Student: The target is a DUF1573 domain-containing protein from the Bacteroidota/Chlorobiota group.

Target sequence: MMLKQRYNYWFIVLFAITVCGTSLYAQPKIVVQDTINWGAVSPDTILDDLEPTVYYSIPIYNKGTEPLIISEVKPSCGCTAAPIDKNVVPPGDSTYMHIGLKLPNQNGELHKLISIFSNDKSDSVKVVNLFAVVERPLQLSSSFIPFNKGSVGDTIRGQIQLTVFGKSPITFKIQSPGSHTRLYSPSEFTIQPGGSGMIDVGYYADKPGAFSCQVVVNTDHKEYPHLDLWGYGFADPKK

Starting binder: MRHLLDALEWLFENYADRDEGFEEIVEAMEEMIEELYEAAERAGSERLRRRVERLERKLYRMKKYYRKRLEAALAAQ

This is the structural model for those sequences.
């Protein structure tokens, strides 16, 4: 009788201490990879890829003892998308964040952020860093050759700059520019890495209104052996 | 297709508010829009098609504004 009651009191005290201890640590706990680095990427964005994007999916864990509630996933720019599969993550479970990072036209280092807002009070804003280095062997100043303003009867000029990156030079050979079009830059030239060159063309405008032309460029680069450049302009009526 | 989209936007930026040659500008833009619609269909790209639709609405507004300018000039005579 006394021993049975003593075990009951000890059992109650041990149970009460255990419940108090667990309530002191009862919380959600977000755990996620804090850095994604694609390294060097070489997207083909010269002419036809409108939105070159790199992708990576990562798990977001709840290592806590309470449900993790993700209230917002906010990229630092519109160039980043980061949908998640579910925003309520039970204890010991995970969700996935599916990251898409749009790559700019410029070469160079890219650093973007994703902020994850949640009910983890010790880490209420969790940041995931996104890194990439955009490396294209050839960059154009524009997706087309913009012609200067001009009038009927003029030869209207347009220019596009080419910049070579990487470790090898690129040799360019300009094919026949077509009717009404004349080349004002060399028809064959080589650009060293880190260097730039210009294609300079004139269009003889014999009618008012919009005009277009095609400039066909052959190169010795395996990924860009042919570049079909388009020029656009407008000829004012003569006056 | 990127060159054609960018050229169309460039025409809007540089030539949209002219009175002289307006019909030639509109004809060029309509031809570009038609080609962009065909490209969106070939690629199966709903995103490109919606972007072209926005540009087509922009052209409609440009034509409407030109008509208002012309009507105002005639009313002032």
């Amino acid at each position: 009788m006394m021993l049975k009651q003593r075990y009951n009191y000890w059992f109650i005290v041990l149970f009460a201490i255990t419940v108090c201890g667990t309530s002191l640590y009862a919380q959600p706990k977000i755990v996620v990879q804090d850095t994604i680095n694609w390294g060097a990427v070489s997207p083909d964005t010269i002419l036809d890829d409108l939105e070159p994007t790199v992708y990576y999916s990562i798990p977001i864990y709840n290592k806590g003892t309470e449900p993790l509630i993700i209230s917002e996933v906010k990229p630092s720019c519109g160039c980043t998308a980061a949908p998640i599969d579910k925003n309520v993550v039970p204890p010991g479970d995970s969700t996935y964040m599916h990251i898409g990072l749009k790559l700019p036209n410029q070469n160079g280092e890219l650093h973007k952020l994703i902020s994850i807002f949640s009910n983890d009070k010790s880490d209420s804003v969790k940041v995931v860093n996104l890194f990439a280095v955009v490396e294209r062997p050839l960059q154009l100043s524009s997706s087309f050759i913009p012609f200067n303003k001009g009038s009927v009867g003029d030869t209207i000029r347009g220019q596009i700059q080419l910049t070579v990156f990487g470790k090898s030079p690129i040799t360019f050979k300009i094919q026949s520019p077509g009717s009404h079009t004349r080349l004002y830059s060399p028809s064959e030239f080589t650009i060293q890495p880190g260097g730039s060159g210009m294609i300079d063309v004139g269009y003889y405008a014999d009618k008012p209104g919009a005009f277009s032309c095609q400039v066909v460029v052959n190169t010795d680069h395996k990924e860009y052996p042919h570049l079909d450049l388009w020029g656009y302009g407008f000829a004012d009526p003569k006056k | 297709m990127r060159h054609l989209l960018d050229a169309l936007e460039w025409l809007f930026e540089n030539y949209a508010d002219r009175d002289e040659g307006f019909e030639e500008i509109v004809e060029a833009m309509e031809e570009m829009i038609e080609e962009l619609y065909e490209a969106a269909e070939r690629a199966g790209s709903e995103r490109l098609r919606r972007r072209v639709e926005r540009l087509e609405r922009k052209l409609y507004r440009m034509k409407k504004y030109y008509r208002k300018r012309l009507e105002a000039a005639l009313a002032a005579q």

Tutor: Every structure and binding change here is a computational prediction, not an experimental observation.

Student: What does p.Arg2Lys + p.Leu5Gly do to the binder?

Tutor: It ranks about level with the start, which remains the working design. In helix 1, Arg2 packed against target Leu50 and Ser143 and hydrogen-bonded to Asn105; Lys2 rests on target Asp49 instead. Gly5 loses Leu5's contact with target Leu50. These particular contacts seem dispensable, though changes elsewhere may compensate.

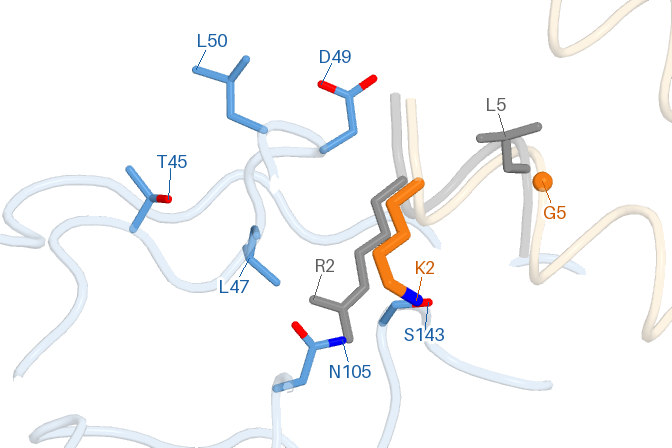
Swaps p.Arg2Lys + p.Leu5Gly near target Asp49, Leu50, Asn105 and Ser143, with old side chains gray, new ones orange and target residues blue. Each close-up shows one of several predicted models, with close polar atoms joined by dashes; the discussion ignores those that don't recur across predictions.

Student: And p.Ala7Arg + p.Glu20Asp?

Tutor: That ranks far worse, and no reliable binding arrangement emerges. Ala7 sat against target Phe144 and Tyr232, while Glu20, in helix 2, touched target Pro237. A long, charged arginine may fit poorly against those rings, but either swap could be responsible.

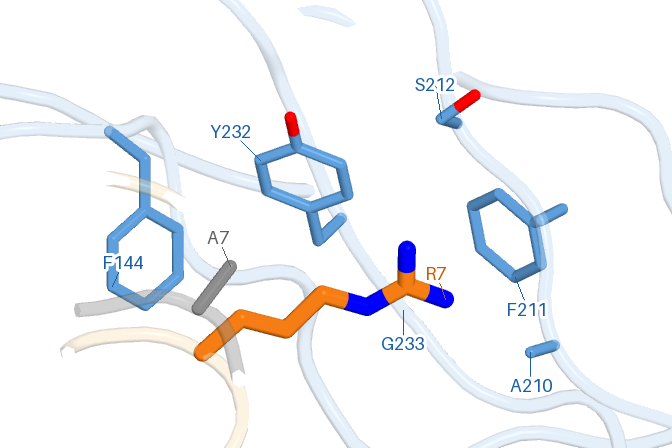
Swap p.Ala7Arg near target Phe144 and Tyr232.

Student: How about p.Ala7Leu + p.Arg47Lys?

Tutor: It is a much poorer predicted binder. Leu7 still meets target Phe144 and Tyr232, and Lys47, in helix 3, keeps arginine's salt bridge to target Glu51. But binder Trp10 loses target Tyr232 and Gly233, and binder Met32 also loses Tyr232. Extra bulk at position 7 may push its neighbors away.

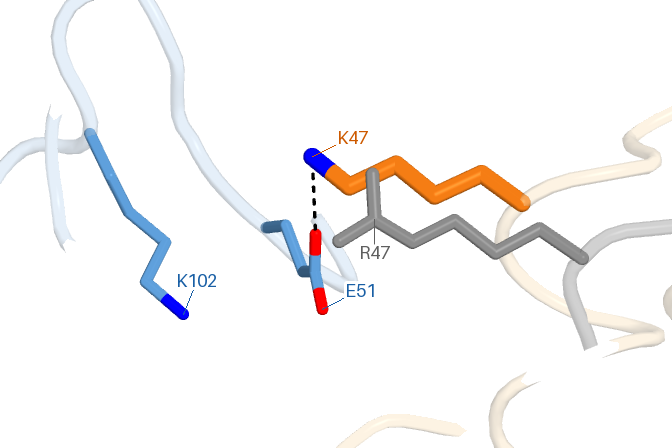
Swap p.Arg47Lys near target Glu51 and Lys102.

Student: What happens with p.His3Leu + p.Trp10Leu?

Tutor: The pair is computed to be highly unfavorable, leaving the binder's placement uncertain. His3 lay against target Ser143 and Trp230 and hydrogen-bonded to Tyr232. Trp10 spread across target Phe144, Pro146, Tyr232 and Gly233. Leucine offers neither a hydrogen-bonding side chain nor a broad ring, so both losses could matter.

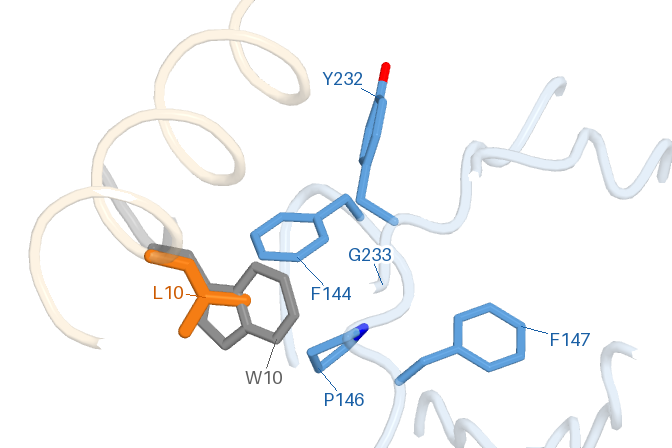
Swap p.Trp10Leu, overlaid on the earlier design's pose, near target Phe144, Pro146, Tyr232 and Gly233.

Student: What about p.Tyr15Glu + p.Ile25Val?

Tutor: This mutant ranks far lower. Binder Tyr15 and Ile25 both leaned on target Phe234. The smaller Val25 still does, while Glu15 forms a salt bridge with target Lys149 instead. An exposed charge pair probably cannot repay the reduced nonpolar cover over Phe234.

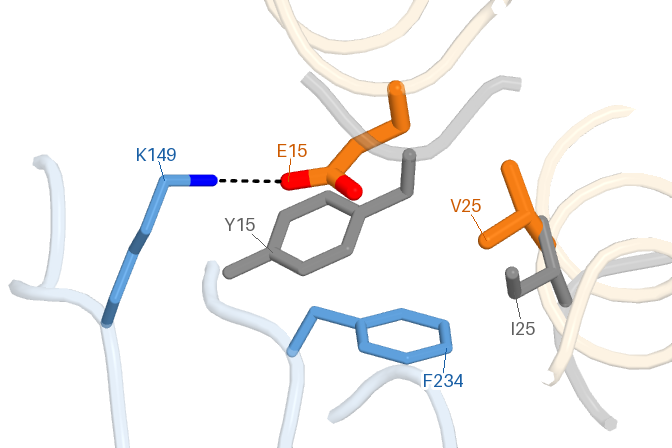
Swaps p.Tyr15Glu + p.Ile25Val near target Lys149 and Phe234.

Student: And p.Trp10Tyr + p.Arg47Glu?

Tutor: They are predicted to weaken binding greatly. Tyr10 keeps target Phe144 and hydrogen-bonds to the backbone of Phe147, but gives up Pro146, Tyr232 and Gly233. Glu47 loses the salt bridge to target Glu51, whose charge it now shares, and makes no lasting contact.

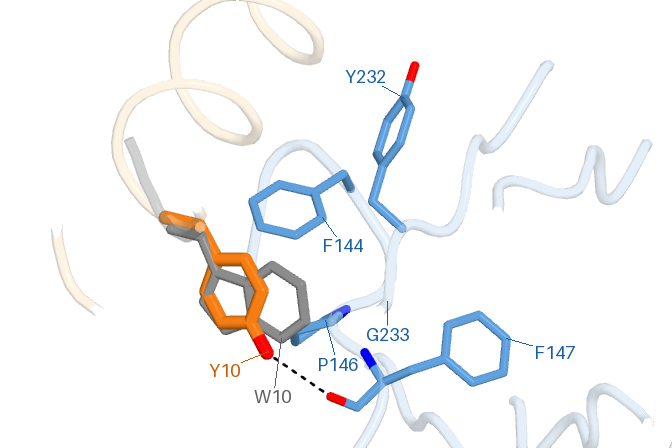
Swap p.Trp10Tyr near target Phe144, Pro146 and Phe147.

Student: How does p.Trp10Tyr + p.Arg47His fare?

Tutor: It also ranks far worse. Tyr10 makes the same hydrogen bond and reaches both target Phe144 and Pro146, but still misses Tyr232 and Gly233. His47, shorter than arginine and mostly uncharged, only grazes target Glu51. Avoiding a negative charge there evidently isn't enough.

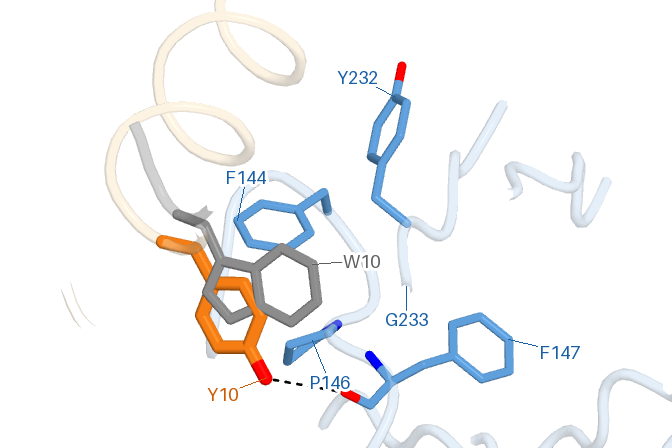
Swap p.Trp10Tyr with target Phe144, Pro146, Tyr232 and Gly233.

Student: And p.Leu5Glu + p.Trp10Tyr?

Tutor: That ranks lower, though less severely. Glu5 lets go of target Leu50, and Tyr10 again holds just Phe144 and the Phe147 backbone. Every Tyr10 mutant falls behind, suggesting that tryptophan's larger surface is worth more than the new hydrogen bond, although tyrosine never appears without another swap.

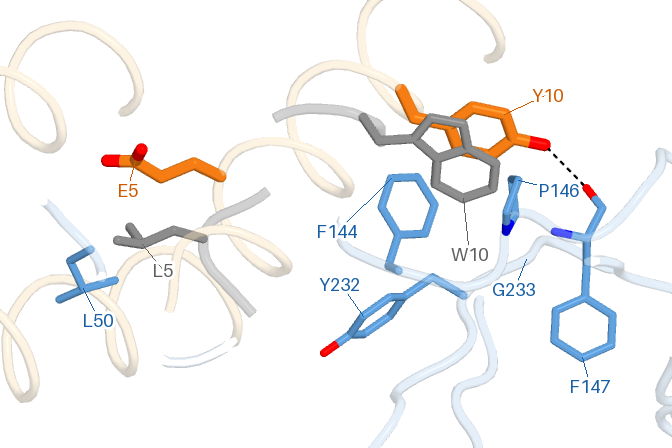
Swaps p.Leu5Glu + p.Trp10Tyr near target Leu50, Phe144 and Phe147.

Student: What comes of p.His3Phe + p.Ala28Ile?

Tutor: A far poorer predicted binder, with no dependable docking position. Phenylalanine keeps a ring at position 3 but cannot make histidine's hydrogen bond to target Tyr232, a shortcoming it shares with leucine. Ala28, in helix 2, only brushed target Ala210, and isoleucine's branching near the backbone might be awkward there. The two effects can't be separated.

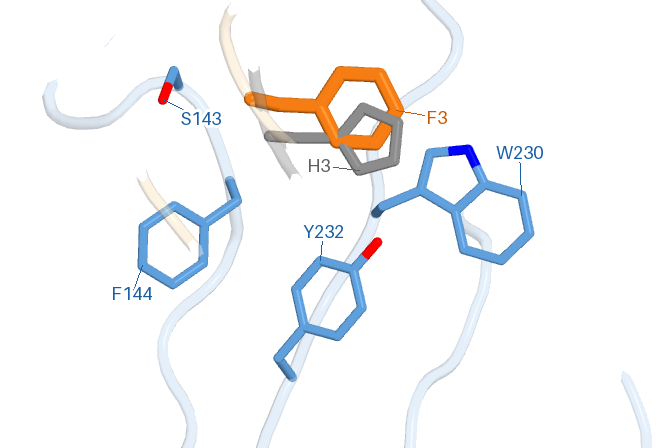
Swap p.His3Phe near target Ser143, Phe144, Trp230 and Tyr232.

Student: How about p.Tyr15Leu + p.Glu24Asn?

Tutor: It is computed to be unfavorable. Asn24 touches target Gly209 just as Glu24 did, whereas Leu15 loses tyrosine's hold on target Phe234. That points toward position 15, where being hydrophobic may not suffice without tyrosine's reach.

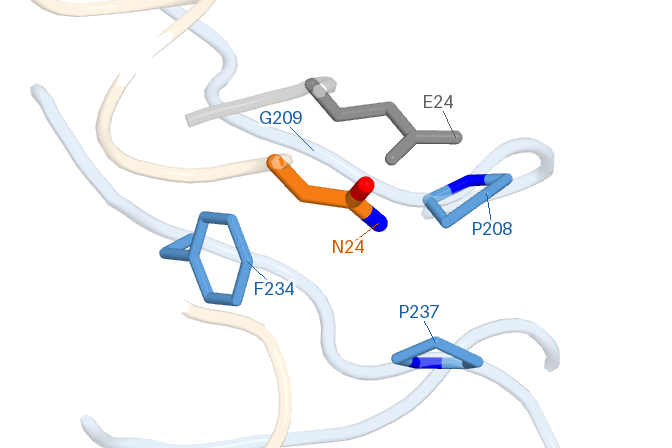
Swap p.Glu24Asn near target Gly209 and Phe234.

Student: And p.Gly21Lys + p.Lys63Leu?

Tutor: This mutant is predicted to strengthen binding and becomes the working design. Gly21, in helix 2, hardly reached target Phe234. Lys21 lies against that ring and forms a salt bridge with target Asp236, which binder Arg18 relinquishes. Lysine's hydrocarbon stem and charged tip plausibly suit this aromatic and acidic pair. Position 63, in helix 3, has no stable target contact before or after, though an indirect contribution is possible.

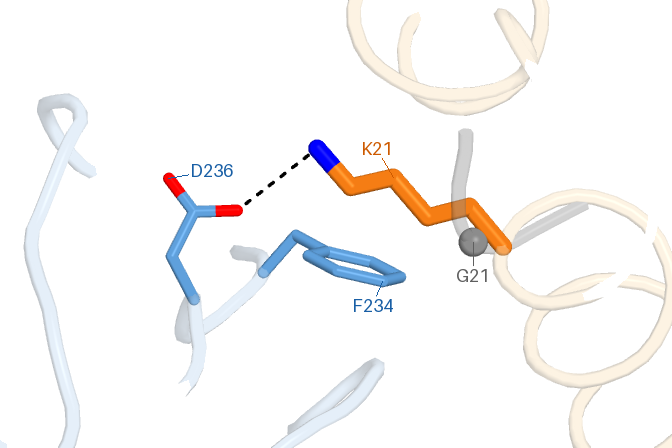
Swap p.Gly21Lys near target Phe234 and Asp236, with the old binder overlaid on the new pose.

Student: What does p.Glu24Asp + p.Leu55Met do?

Tutor: It ranks about the same as the working design, so neither swap is kept. Asp24 preserves Glu24's contacts with target Gly209 and Phe234. In helix 3, Met55 loses Leu55's contact with target Leu50, and binder Lys58 loses its salt bridge to target Glu51, apparently at little net cost.

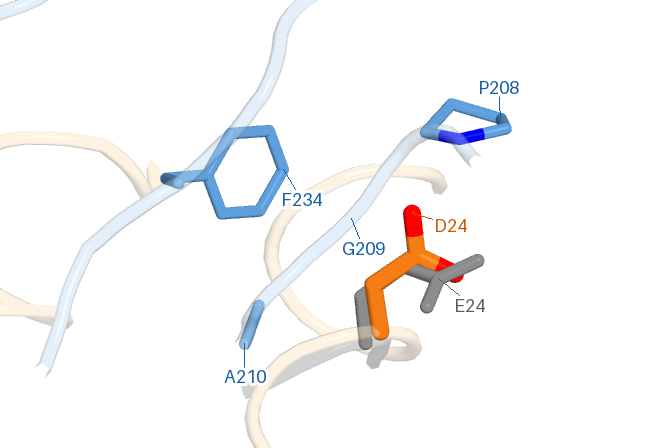
Swap p.Glu24Asp near target Gly209 and Phe234.

Student: And p.Met1Phe + p.Tyr15Trp?

Tutor: That ranks far lower. Met1, in the opening loop, made a backbone hydrogen bond with target Leu47; Phe1 merely skims target Asp49. Trp15 touches target Lys149 and Phe234, as Tyr15 does in the working design. Binder Leu55 and Lys58 lose their contacts, but the previous mutant tolerates that, so the contacts don't fully explain the drop.

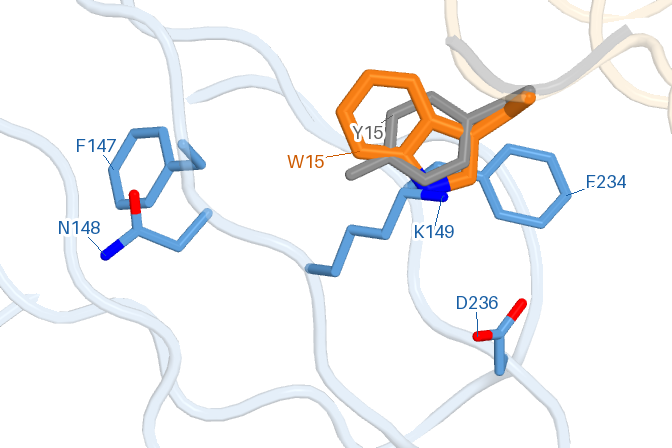
Swap p.Tyr15Trp near target Lys149 and Phe234.

Student: What about p.Met1Lys + p.Leu55Phe?

Tutor: It is computed to be strongly unfavorable, and the complex has no trustworthy arrangement. Met1 and Leu55 met the same target loop, at Leu47 and Leu50 respectively. A new charge beside this acidic loop, or a bulky ring, might disturb the fit, but without a clear structure that is speculation.

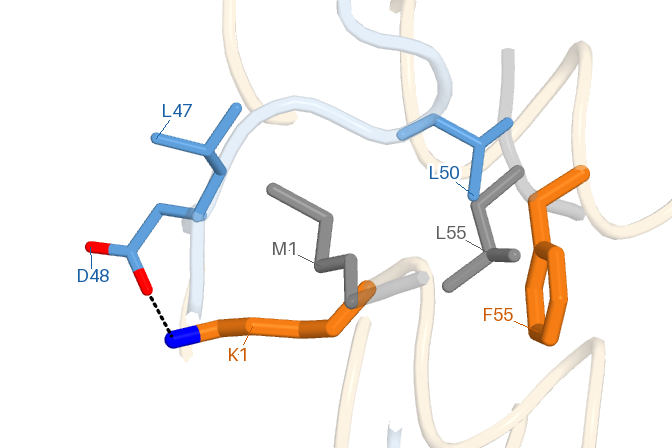
Swaps p.Met1Lys + p.Leu55Phe near target Leu47, Asp48 and Leu50.

Student: And p.Glu24Asp + p.Ala28Leu?

Tutor: It is a better predicted binder, and both swaps join the working design. Asp24 again keeps target Gly209 and Phe234. Where Ala28 scarcely met target Ala210, Leu28 nestles against Ala210, Phe211 and Tyr232, and binder Met32 gains target Trp230. Since Asp24 also appears in a mutant with no net change, leucine filling a nonpolar gap is the likelier cause. The earlier Ile28 mutant also lacked His3, so it doesn't show that this site must stay small.

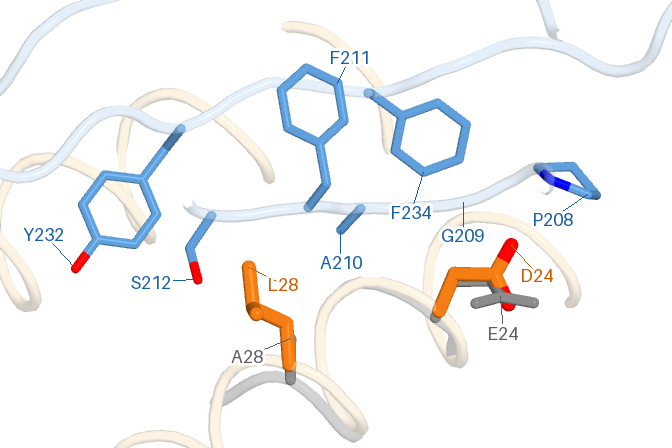
Swaps p.Glu24Asp + p.Ala28Leu near target Gly209, Ala210, Phe211, Tyr232 and Phe234.

Student: Which design ranks highest overall?

Tutor: That one, carrying p.Gly21Lys + p.Glu24Asp + p.Ala28Leu + p.Lys63Leu. It ranks far better than the start, and its interface is predicted with confidence.

Final binder: MRHLLDALEWLFENYADRDEKFEDIVELMEEMIEELYEAAERAGSERLRRRVERLERKLYRMLKYYRKRLEAALAAQ

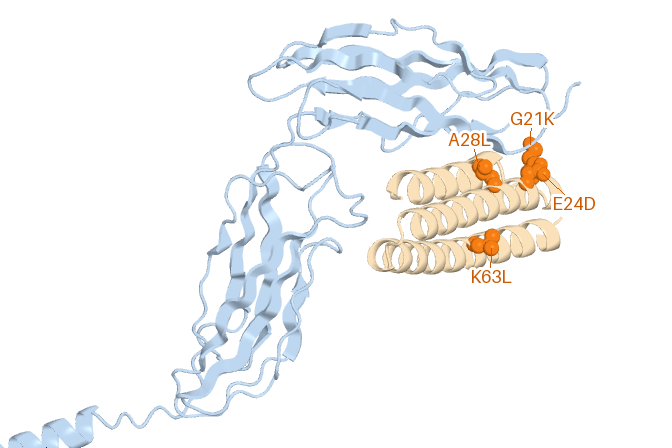
The whole final complex, with the target pale blue, the binder pale orange and side chains that differ from the start as orange spheres.

Student: So what does this target want from a binder?

Tutor: The predictions favor close nonpolar packing over target Phe144, Tyr232 and Phe234, with well-placed polar partners around it. On binder helix 1, that means a hydrogen-bonding His3 for target Tyr232, a small Ala7, a broad Trp10 over target Phe144 and Pro146, and Tyr15 against target Phe234. On helix 2, they favor Lys21 spanning target Phe234 and Asp236, a hydrophobic Ile25 on Phe234, and Leu28 against target Ala210, Phe211 and Tyr232. Position 24 appears to accept either acidic residue, and the contacts of binder Leu5 and Leu55 with target Leu50 look less essential.

Because the swaps come in pairs, the warnings are inferences: avoid bulk at position 7, smaller side chains at 10, losing the hydrogen bond at 3, and replacing Tyr15. Mutants altering Met1 or Arg47 also rank far lower, for less certain reasons. Above all, the predictions favor filling gaps beside the aromatic patch over trading its packing for a salt bridge or hydrogen bond.